# Exploring a nanobody interface with a CopC domain protein

The target is a CopC domain-containing protein from Sphingomonadaceae.

Target sequence: MPAATELTYSFPGAGTIEREPVPFVQLGFGGAVDMVTVSIIEPDNTQTELYNAATDLVPMKTNAMFAITLPTSLDAPGNYRISYTITVPGKGTTAETKSGAFSFTIDLPRQPAADTPEQGKTSKAD

Starting nanobody, numbered sequentially rather than by an antibody scheme: EVQLVESGGGLVQAGGSLRLSCVASGIISSGTLLAWYRQPPGNERDWVATIYKSYTVYADSVKGRFTVSRDNAKNTLYLQMNSLEPEDTATYYCWDNKNNIWGQGTLVTVSS

Here is the predicted structure of the unmutated complex.
Amino acid sequence: MPAATELTYSFPGAGTIEREPVPFVQLGFGGAVDMVTVSIIEPDNTQTELYNAATDLVPMKTNAMFAITLPTSLDAPGNYRISYTITVPGKGTTAETKSGAFSFTIDLPRQPAADTPEQGKTSKAD
Amino acid sequence: EVQLVESGGGLVQAGGSLRLSCVASGIISSGTLLAWYRQPPGNERDWVATIYKSYTVYADSVKGRFTVSRDNAKNTLYLQMNSLEPEDTATYYCWDNKNNIWGQGTLVTVSS
Repeated sequence: MPAATELTYSFPGAGTIEREPVPFVQLGFGGAVDMVTVSIIEPDNTQTELYNAATDLVPMKTNAMFAITLPTSLDAPGNYRISYTITVPGKGTTAETKSGAFSFTIDLPRQPAADTPEQGKTSKAD
Repeated sequence: EVQLVESGGGLVQAGGSLRLSCVASGIISSGTLLAWYRQPPGNERDWVATIYKSYTVYADSVKGRFTVSRDNAKNTLYLQMNSLEPEDTATYYCWDNKNNIWGQGTLVTVSS
């Protein structure tokens, strides 16, 4: 059984190669946690904070799964790293902070002109 | 003020199938990230599946057995559940990421 603070799932999957633009990231844990921060490091080494509970006007609620939609889909080829910090909810002064990260690669042979797949992705909902 | 209402739950034998629906009172679009969760009796809510634009992702425990889809014209999210197992017994909820809201849930009971 995974600990509540263990990352048990991500999208993109850890170590995967993505062949379509990435429009959101998702983090899943063994149990409910409080998300504190999420950051992304892009192939050019730019680091961007995607979420910070201390500064966000509407902090994320306690959950086992979190999704962050991206204002512009990620499509630059190369390696990406998602870093996060969480705490265990409901423990008052006993809350522990844990950090982690996962990486994925985007392998797009060229930049699409729009958010329409050129390479034939077939799992679309209508 | 969007509201979500789940339906389609019930009692089913192991190996059976059910289709759950989640109807939104407001307009949902392909730009809305929607998800299904479930809460087994005596346990916390577990993530099941997420749909956003053309993308679908699934928890390992349901991959290959469940399919999430949506019909934006009907403001409805679906969960097709096949090859049901007793461990799929739970109250199933839909979640709207944009509005940070949950439905009231629909109970699925899978008997052996």

Every structure and every effect on binding described here comes from computer prediction, with nothing measured in the laboratory.

## The strand face and the loop around target K61

Q: Binder V57, in CDR2, rests against F11 on a target strand. What does the replacement V57I do?

A: Predicted affinity increases, and this mutant becomes the parent sequence. I57 keeps the contact with target F11 and also reaches target F24, while binder Y55 gains contacts with both rings. The extra carbon of isoleucine probably fills out a hydrophobic cluster around these phenylalanines.

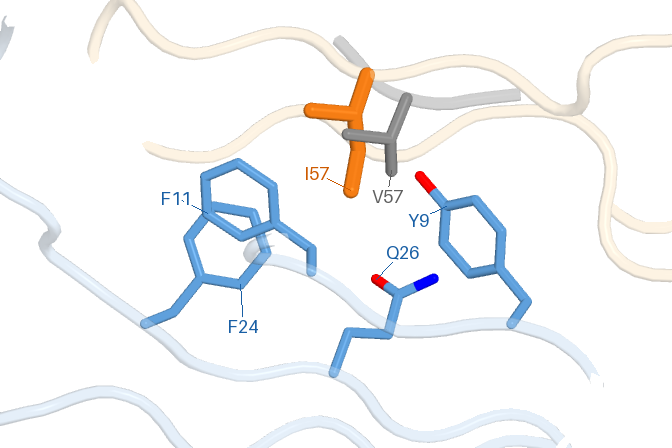
V57I is shown near target Y9, F11, F24 and Q26, with the old side chain in gray, the new one in orange and target residues in blue. Dashes in these pictures mark polar contacts in a single prediction; the discussion ignores those that don't recur across predictions.

Q: In CDR3, binder N100 lies against K61 in a target loop. What happens when N100Q lengthens this side chain but keeps its amide?

A: Predicted binding is greatly improved, and N100Q joins the parent sequence. Q100 touches target M60 and K61. Its backbone forms a hydrogen bond with K61, and its side chain bonds to the K61 backbone. The added methylene seems to bring the amide within reach of the target's main chain.

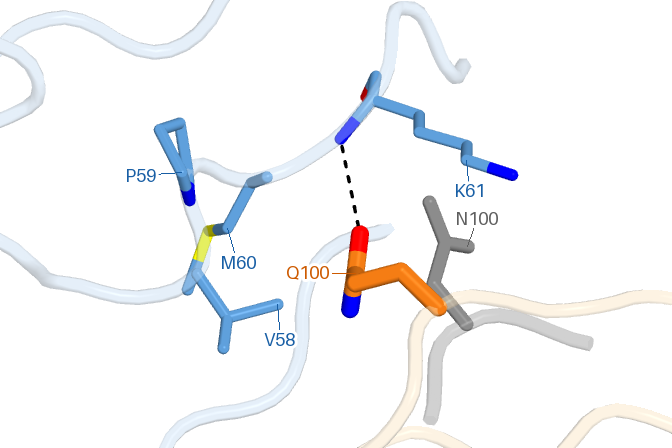
N100Q is shown beside target V58, P59, M60 and K61.

Q: Binder L33, in CDR1, sits on target F24, A67 and T69, while binder Y52, in CDR2, covers target P23, F24 and T69. How does a mutant with both L33E and Y52I fare?

A: It is far less likely to bind, by the model, and the parent sequence stays. No reliable binding arrangement emerges. Burying a carboxylate against a largely nonpolar patch could be costly, but the smaller, branched side chain at 52 may also contribute, and this mutant cannot separate the two.

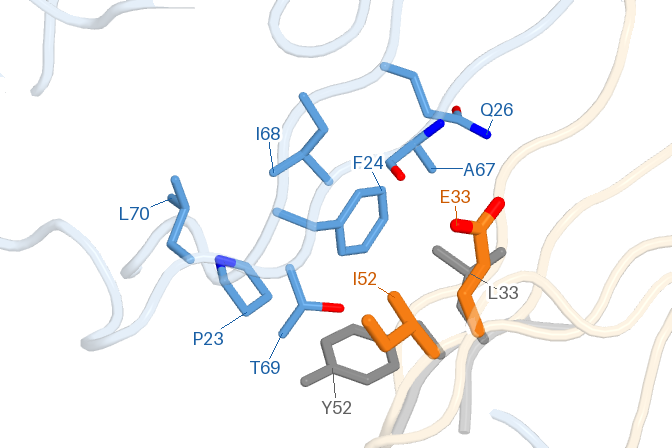
L33E and Y52I are shown with target P23, F24, Q26, A67, T69 and their neighbors.

Q: Binder K98 only grazes target V58, and binder I101, also in CDR3, has no lasting contact with the target. What comes of the aromatic replacements K98F and I101Y?

A: Predicted binding is essentially unchanged, so neither is kept. F98 still only brushes target V58, and Y101 finds no stable partner, although binder W102 now meets target N63. The new rings apparently lie too far toward the edge to bury much surface.

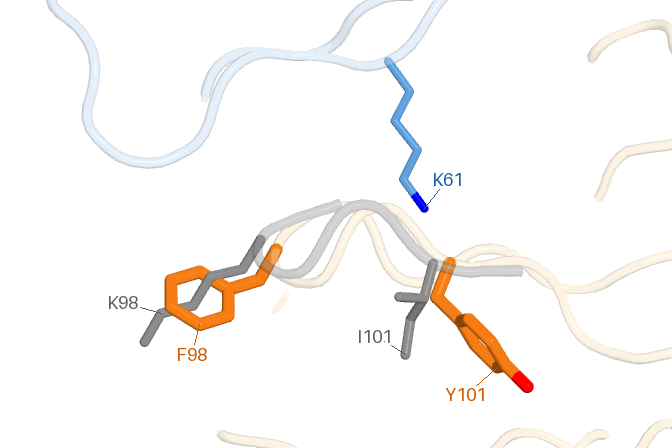
K98F and I101Y are shown with target K61.

Q: Binder Y55, in CDR2, leans on target P23 and makes a hydrogen bond to the backbone of target P21. What if Y55I is combined with L33N, which alters the leucine lying on target F24, A67 and T69?

A: Predicted affinity decreases sharply, and both replacements are dropped. The model cannot place this mutant on the target with confidence. Isoleucine lacks tyrosine's hydroxyl and flat ring, while asparagine puts a short polar group where leucine was. Either change could be responsible.

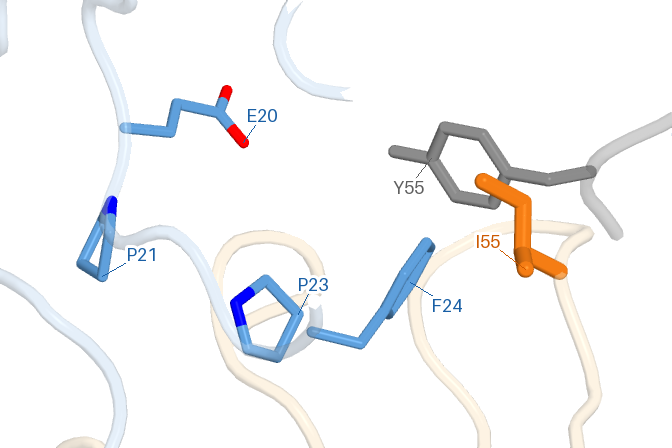
Y55I is shown near target E20, P21, P23 and F24.

Q: What does L33A do on its own, trimming the binder side chain that touches target F24, A67 and T69 to a methyl group?

A: Predicted binding is heavily reduced, so the parent sequence keeps L33. Again there is no dependable model of the complex, and this time position 33 is the only change. Alanine adds no charge or polarity, which suggests that the patch needs enough side chain to fill it.

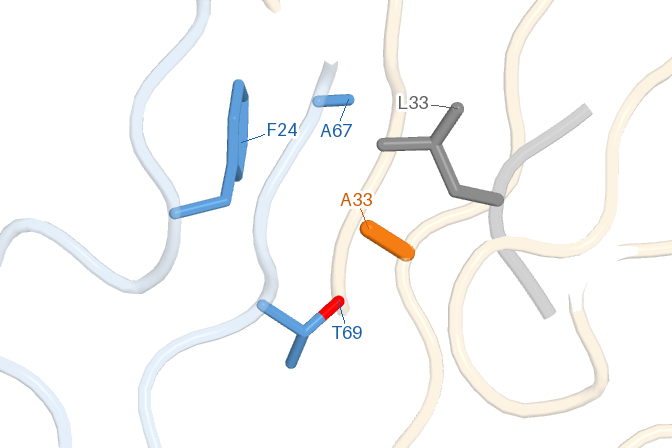
L33A is shown against target F24, A67 and T69.

## CDR3 and its neighbors on the target

Q: Binder I101 makes no persistent contact with the target. Does shortening it with I101V matter?

A: The mutant is about as likely to bind as the parent sequence, by the model, and is not carried forward. The nanobody shifts on the target, and V101 comes just within reach of target K61. As with the earlier tyrosine, this position seems to contribute little.

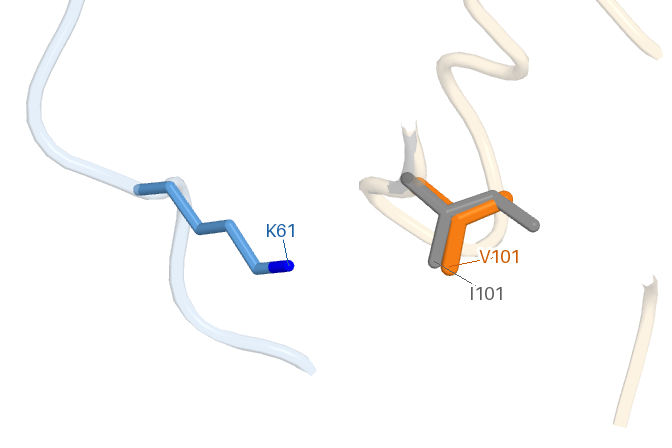
I101V is shown near target K61.

Q: Binder W95, at the base of CDR3, makes only glancing contact with target N63. What follows when W95D swaps its large ring for a small acid?

A: Predicted affinity stays about level, and W95 is retained. D95 has no steady partner on the target, but other contacts change. Binder K98 gains a salt bridge with target D56 and touches target M60, while binder Q100 loses its contact with M60 and its bond to the target K61 backbone. These gains and losses may roughly cancel.

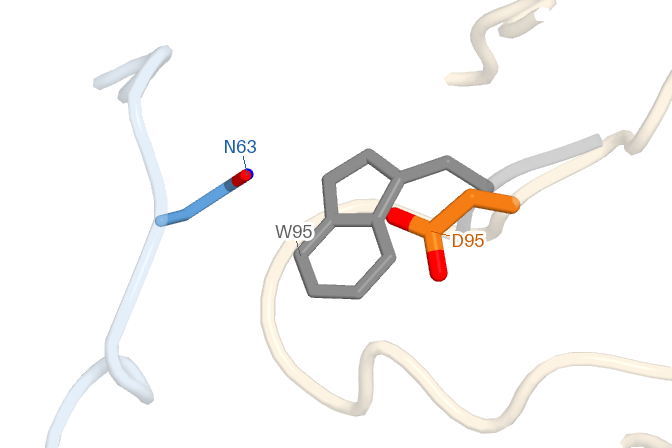
W95D is shown near target N63.

Q: Binder Q100 lies against target M60 and K61 and hydrogen bonds to K61 through both backbone and side chain. What is the effect of Q100L, a nonpolar replacement of similar size?

A: Predicted affinity falls steeply, and the parent sequence keeps glutamine. L100 still bonds to target K61 through its backbone, but it now rests on target V58 instead of M60 and K61. Leucine cannot make the side-chain hydrogen bond, and the new hydrophobic contact seems a poor substitute.

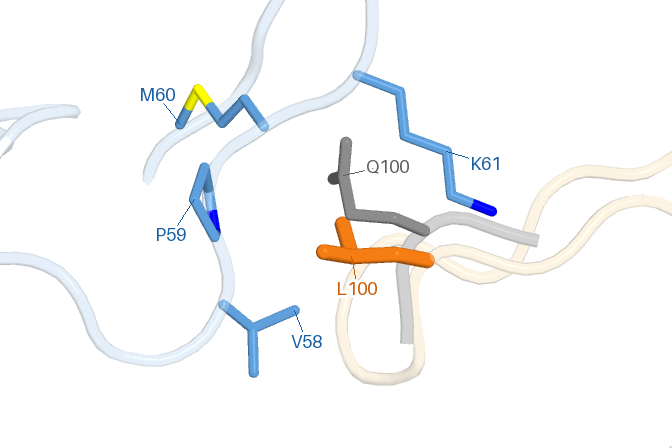
Q100L is shown beside target V58, P59, M60 and K61.

## CDR1 and CDR2 around target F24

Q: Arginine has a long hydrocarbon stem and a charged tip. How does L33R suit the binder position that faces target F24, A67 and T69?

A: By the model, this mutant is much less likely to bind, and it is set aside. No convincing complex is predicted. Arginine is probably too long for the space, and its charge would have no acidic partner among these residues.

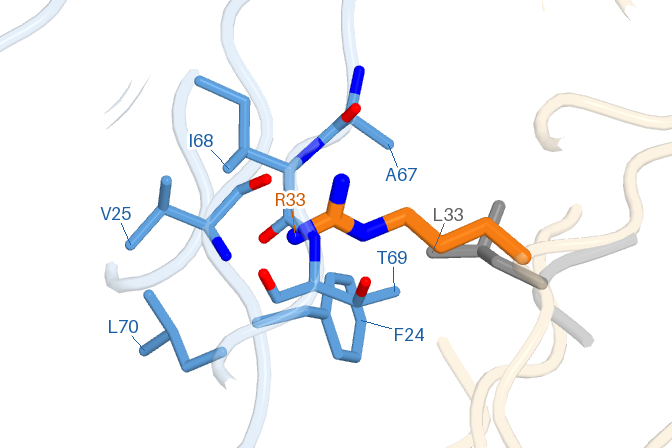
L33R is laid onto the parent sequence's pose, near target F24, A67, T69 and their neighbors.

Q: Binder G31, in CDR1, has no consistent target contact, whereas binder Y52 touches target P23, F24 and T69. What do G31D and Y52L do together?

A: Predicted binding is improved, and both replacements enter the parent sequence. D31 makes no regular contact either. L52 stays on target P23 and F24 but no longer reaches T69, and binder Y55 loses its hydrogen bond to the target P21 backbone. The contacts do not explain the gain, which cannot be assigned to either replacement alone. They do suggest that position 52 needs no aromatic ring.

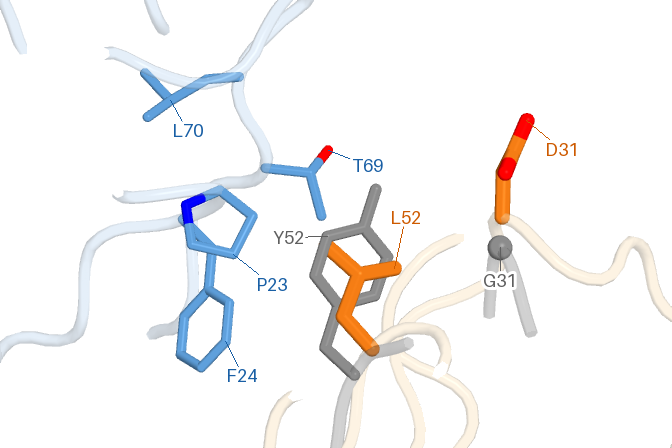
G31D and Y52L are shown with target P23, F24, T69 and L70.

## The target loop and the neighboring strands

Q: In the current parent sequence, binder Q100 touches target V58, M60 and K61 and keeps its hydrogen bonds with K61. What happens with the ring introduced by Q100F?

A: Predicted affinity decreases, so Q100 remains. F100 lies on target V58 and M60, but the contact with K61 disappears, hydrogen bonds included. Taken with the asparagine and leucine results, this suggests that the loop favors a polar group with sufficient reach over hydrophobic bulk.

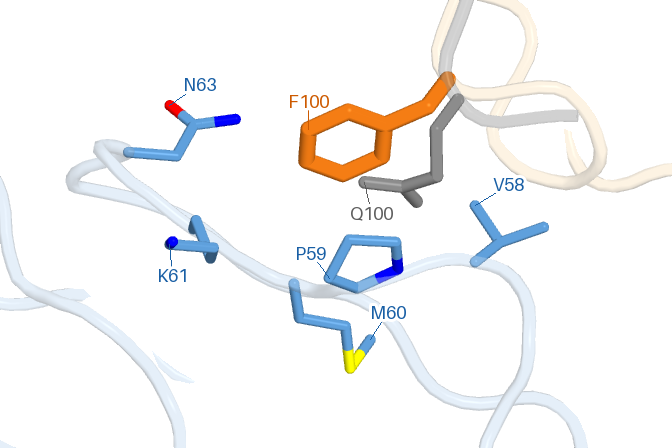
Q100F is shown beside target V58, P59, M60, K61 and N63.

Q: Methionine is nonpolar like leucine, but unbranched and more flexible. What does L33M do where the binder meets target F24, A67 and T69?

A: Predicted binding is practically unchanged, and the parent sequence stays with leucine. M33 touches the same target residues. Set beside alanine and arginine, this points to a need for a medium-sized hydrophobic side chain, with some freedom in its shape.

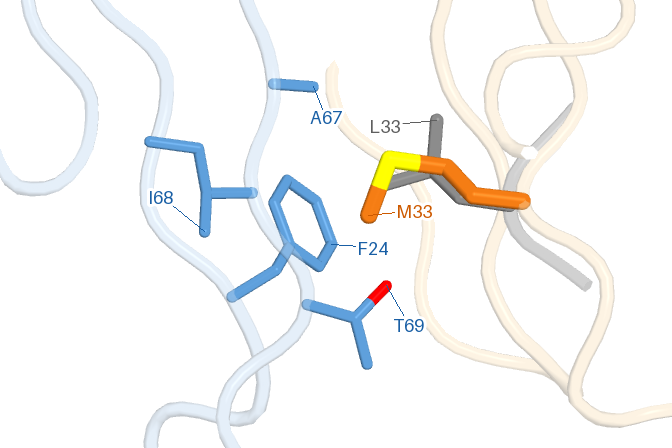
L33M is shown against target F24, A67, I68 and T69.

Q: Binder T50, in CDR2, touches target F24 and forms a hydrogen bond with target Q26. What results from pairing T50I with Q100F, which removes the binder glutamine engaging target V58, M60 and K61?

A: This mutant is far less likely to bind, by the model, and is discarded. I50 touches target F24 and Q26 without the hydrogen bond, and binder I57 loses contact with Q26. F100 rests on target V58, P59 and M60, again missing K61. Since Q100F alone cost less, T50I appears to add its own penalty, plausibly by depriving target Q26 of a polar partner.

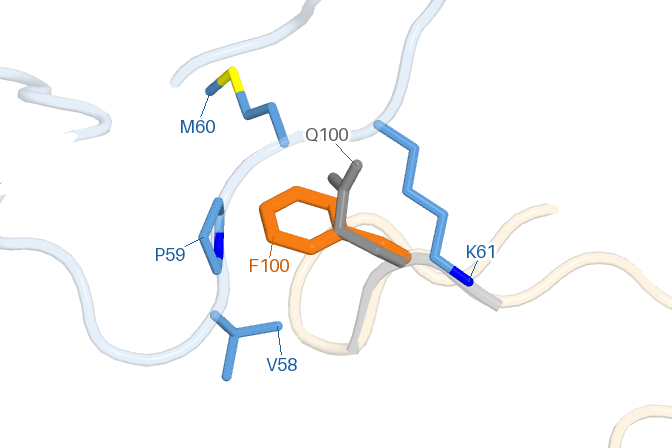
Q100F is shown with target V58, P59, M60 and K61.

Q: Binder N97, in CDR3, touches target A67 and hydrogen bonds to its backbone, close to where binder L33 meets target F24, A67 and T69. How do L33I and N97T fare together?

A: Predicted binding is strongly reduced, and neither replacement is adopted. I33 keeps leucine's contacts and adds target I68, but T97 has no lasting hold on the target, and binder Q100 loses touch with target V58. The missing bond to the A67 backbone is a plausible cause, although isoleucine's different branching may also hurt.

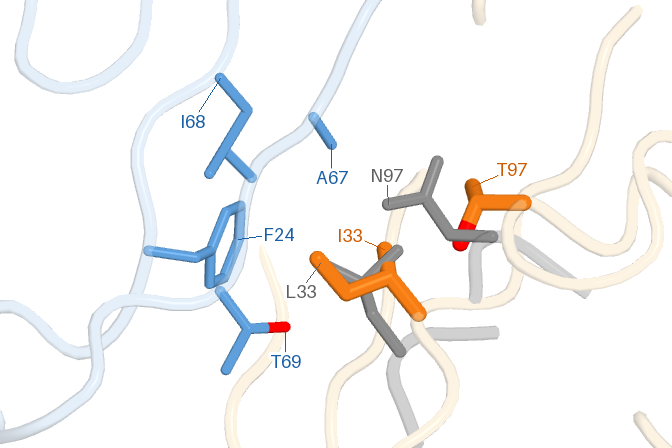
L33I and N97T are shown with target F24, A67, I68 and T69.

Q: Binder L52 lies against target P23 and F24. What happens when L52G removes its side chain?

A: Predicted affinity decreases greatly, and L52 is kept. The model finds no trustworthy placement for the nanobody. Glycine probably leaves the proline and phenylalanine uncovered, and its flexibility may also loosen CDR2.

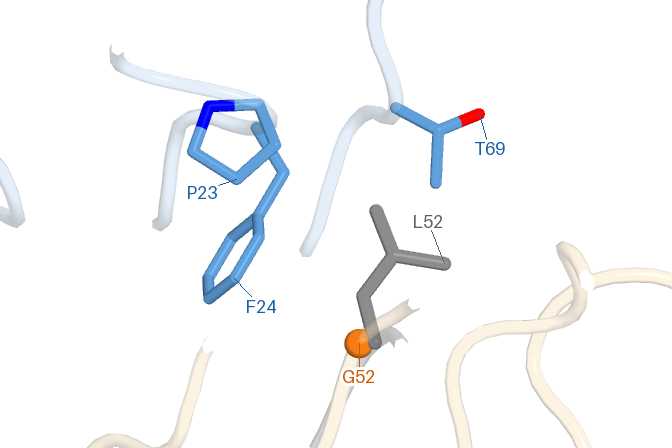
L52G is laid onto the parent sequence's pose, near target P23, F24 and T69.

## What this target wants from a binder

The best design carries G31D, Y52L, V57I and N100Q. Its interface is confidently modelled, and it is predicted to be far more likely to bind than the starting nanobody.

Its sequence is: EVQLVESGGGLVQAGGSLRLSCVASGIISSDTLLAWYRQPPGNERDWVATILKSYTIYADSVKGRFTVSRDNAKNTLYLQMNSLEPEDTATYYCWDNKNQIWGQGTLVTVSS

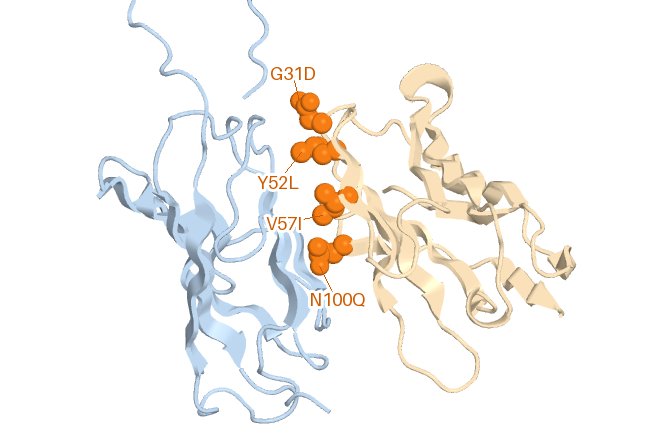
The whole final complex is shown with the target in pale blue, the binder in pale orange and the side chains that differ from the start as orange spheres.

The predictions favor hydrophobic cover around target F24. Binder position 33 suits leucine or methionine, and position 57 does better with isoleucine than valine. Leucine serves at position 52, though its benefit was never separated from G31D. Binder Y55 lies on target F11, P23 and F24, while the untested framework residues Y37 and W47 meet target M65, with W47 also reaching target Y9 and Q26.

They also favor well-placed polar side chains. The clearest case is glutamine at binder position 100, bonding to the target K61 backbone. Binder T50, paired with target Q26, and binder N97, paired with the target A67 backbone, look worth keeping, although each was changed only alongside another replacement.

The predictions argue against a tiny or charged residue at binder position 33, glycine at 52, and nonpolar replacements for the hydrogen-bonding side chains. The changes tried at peripheral binder positions 95, 98 and 101 make little predicted difference.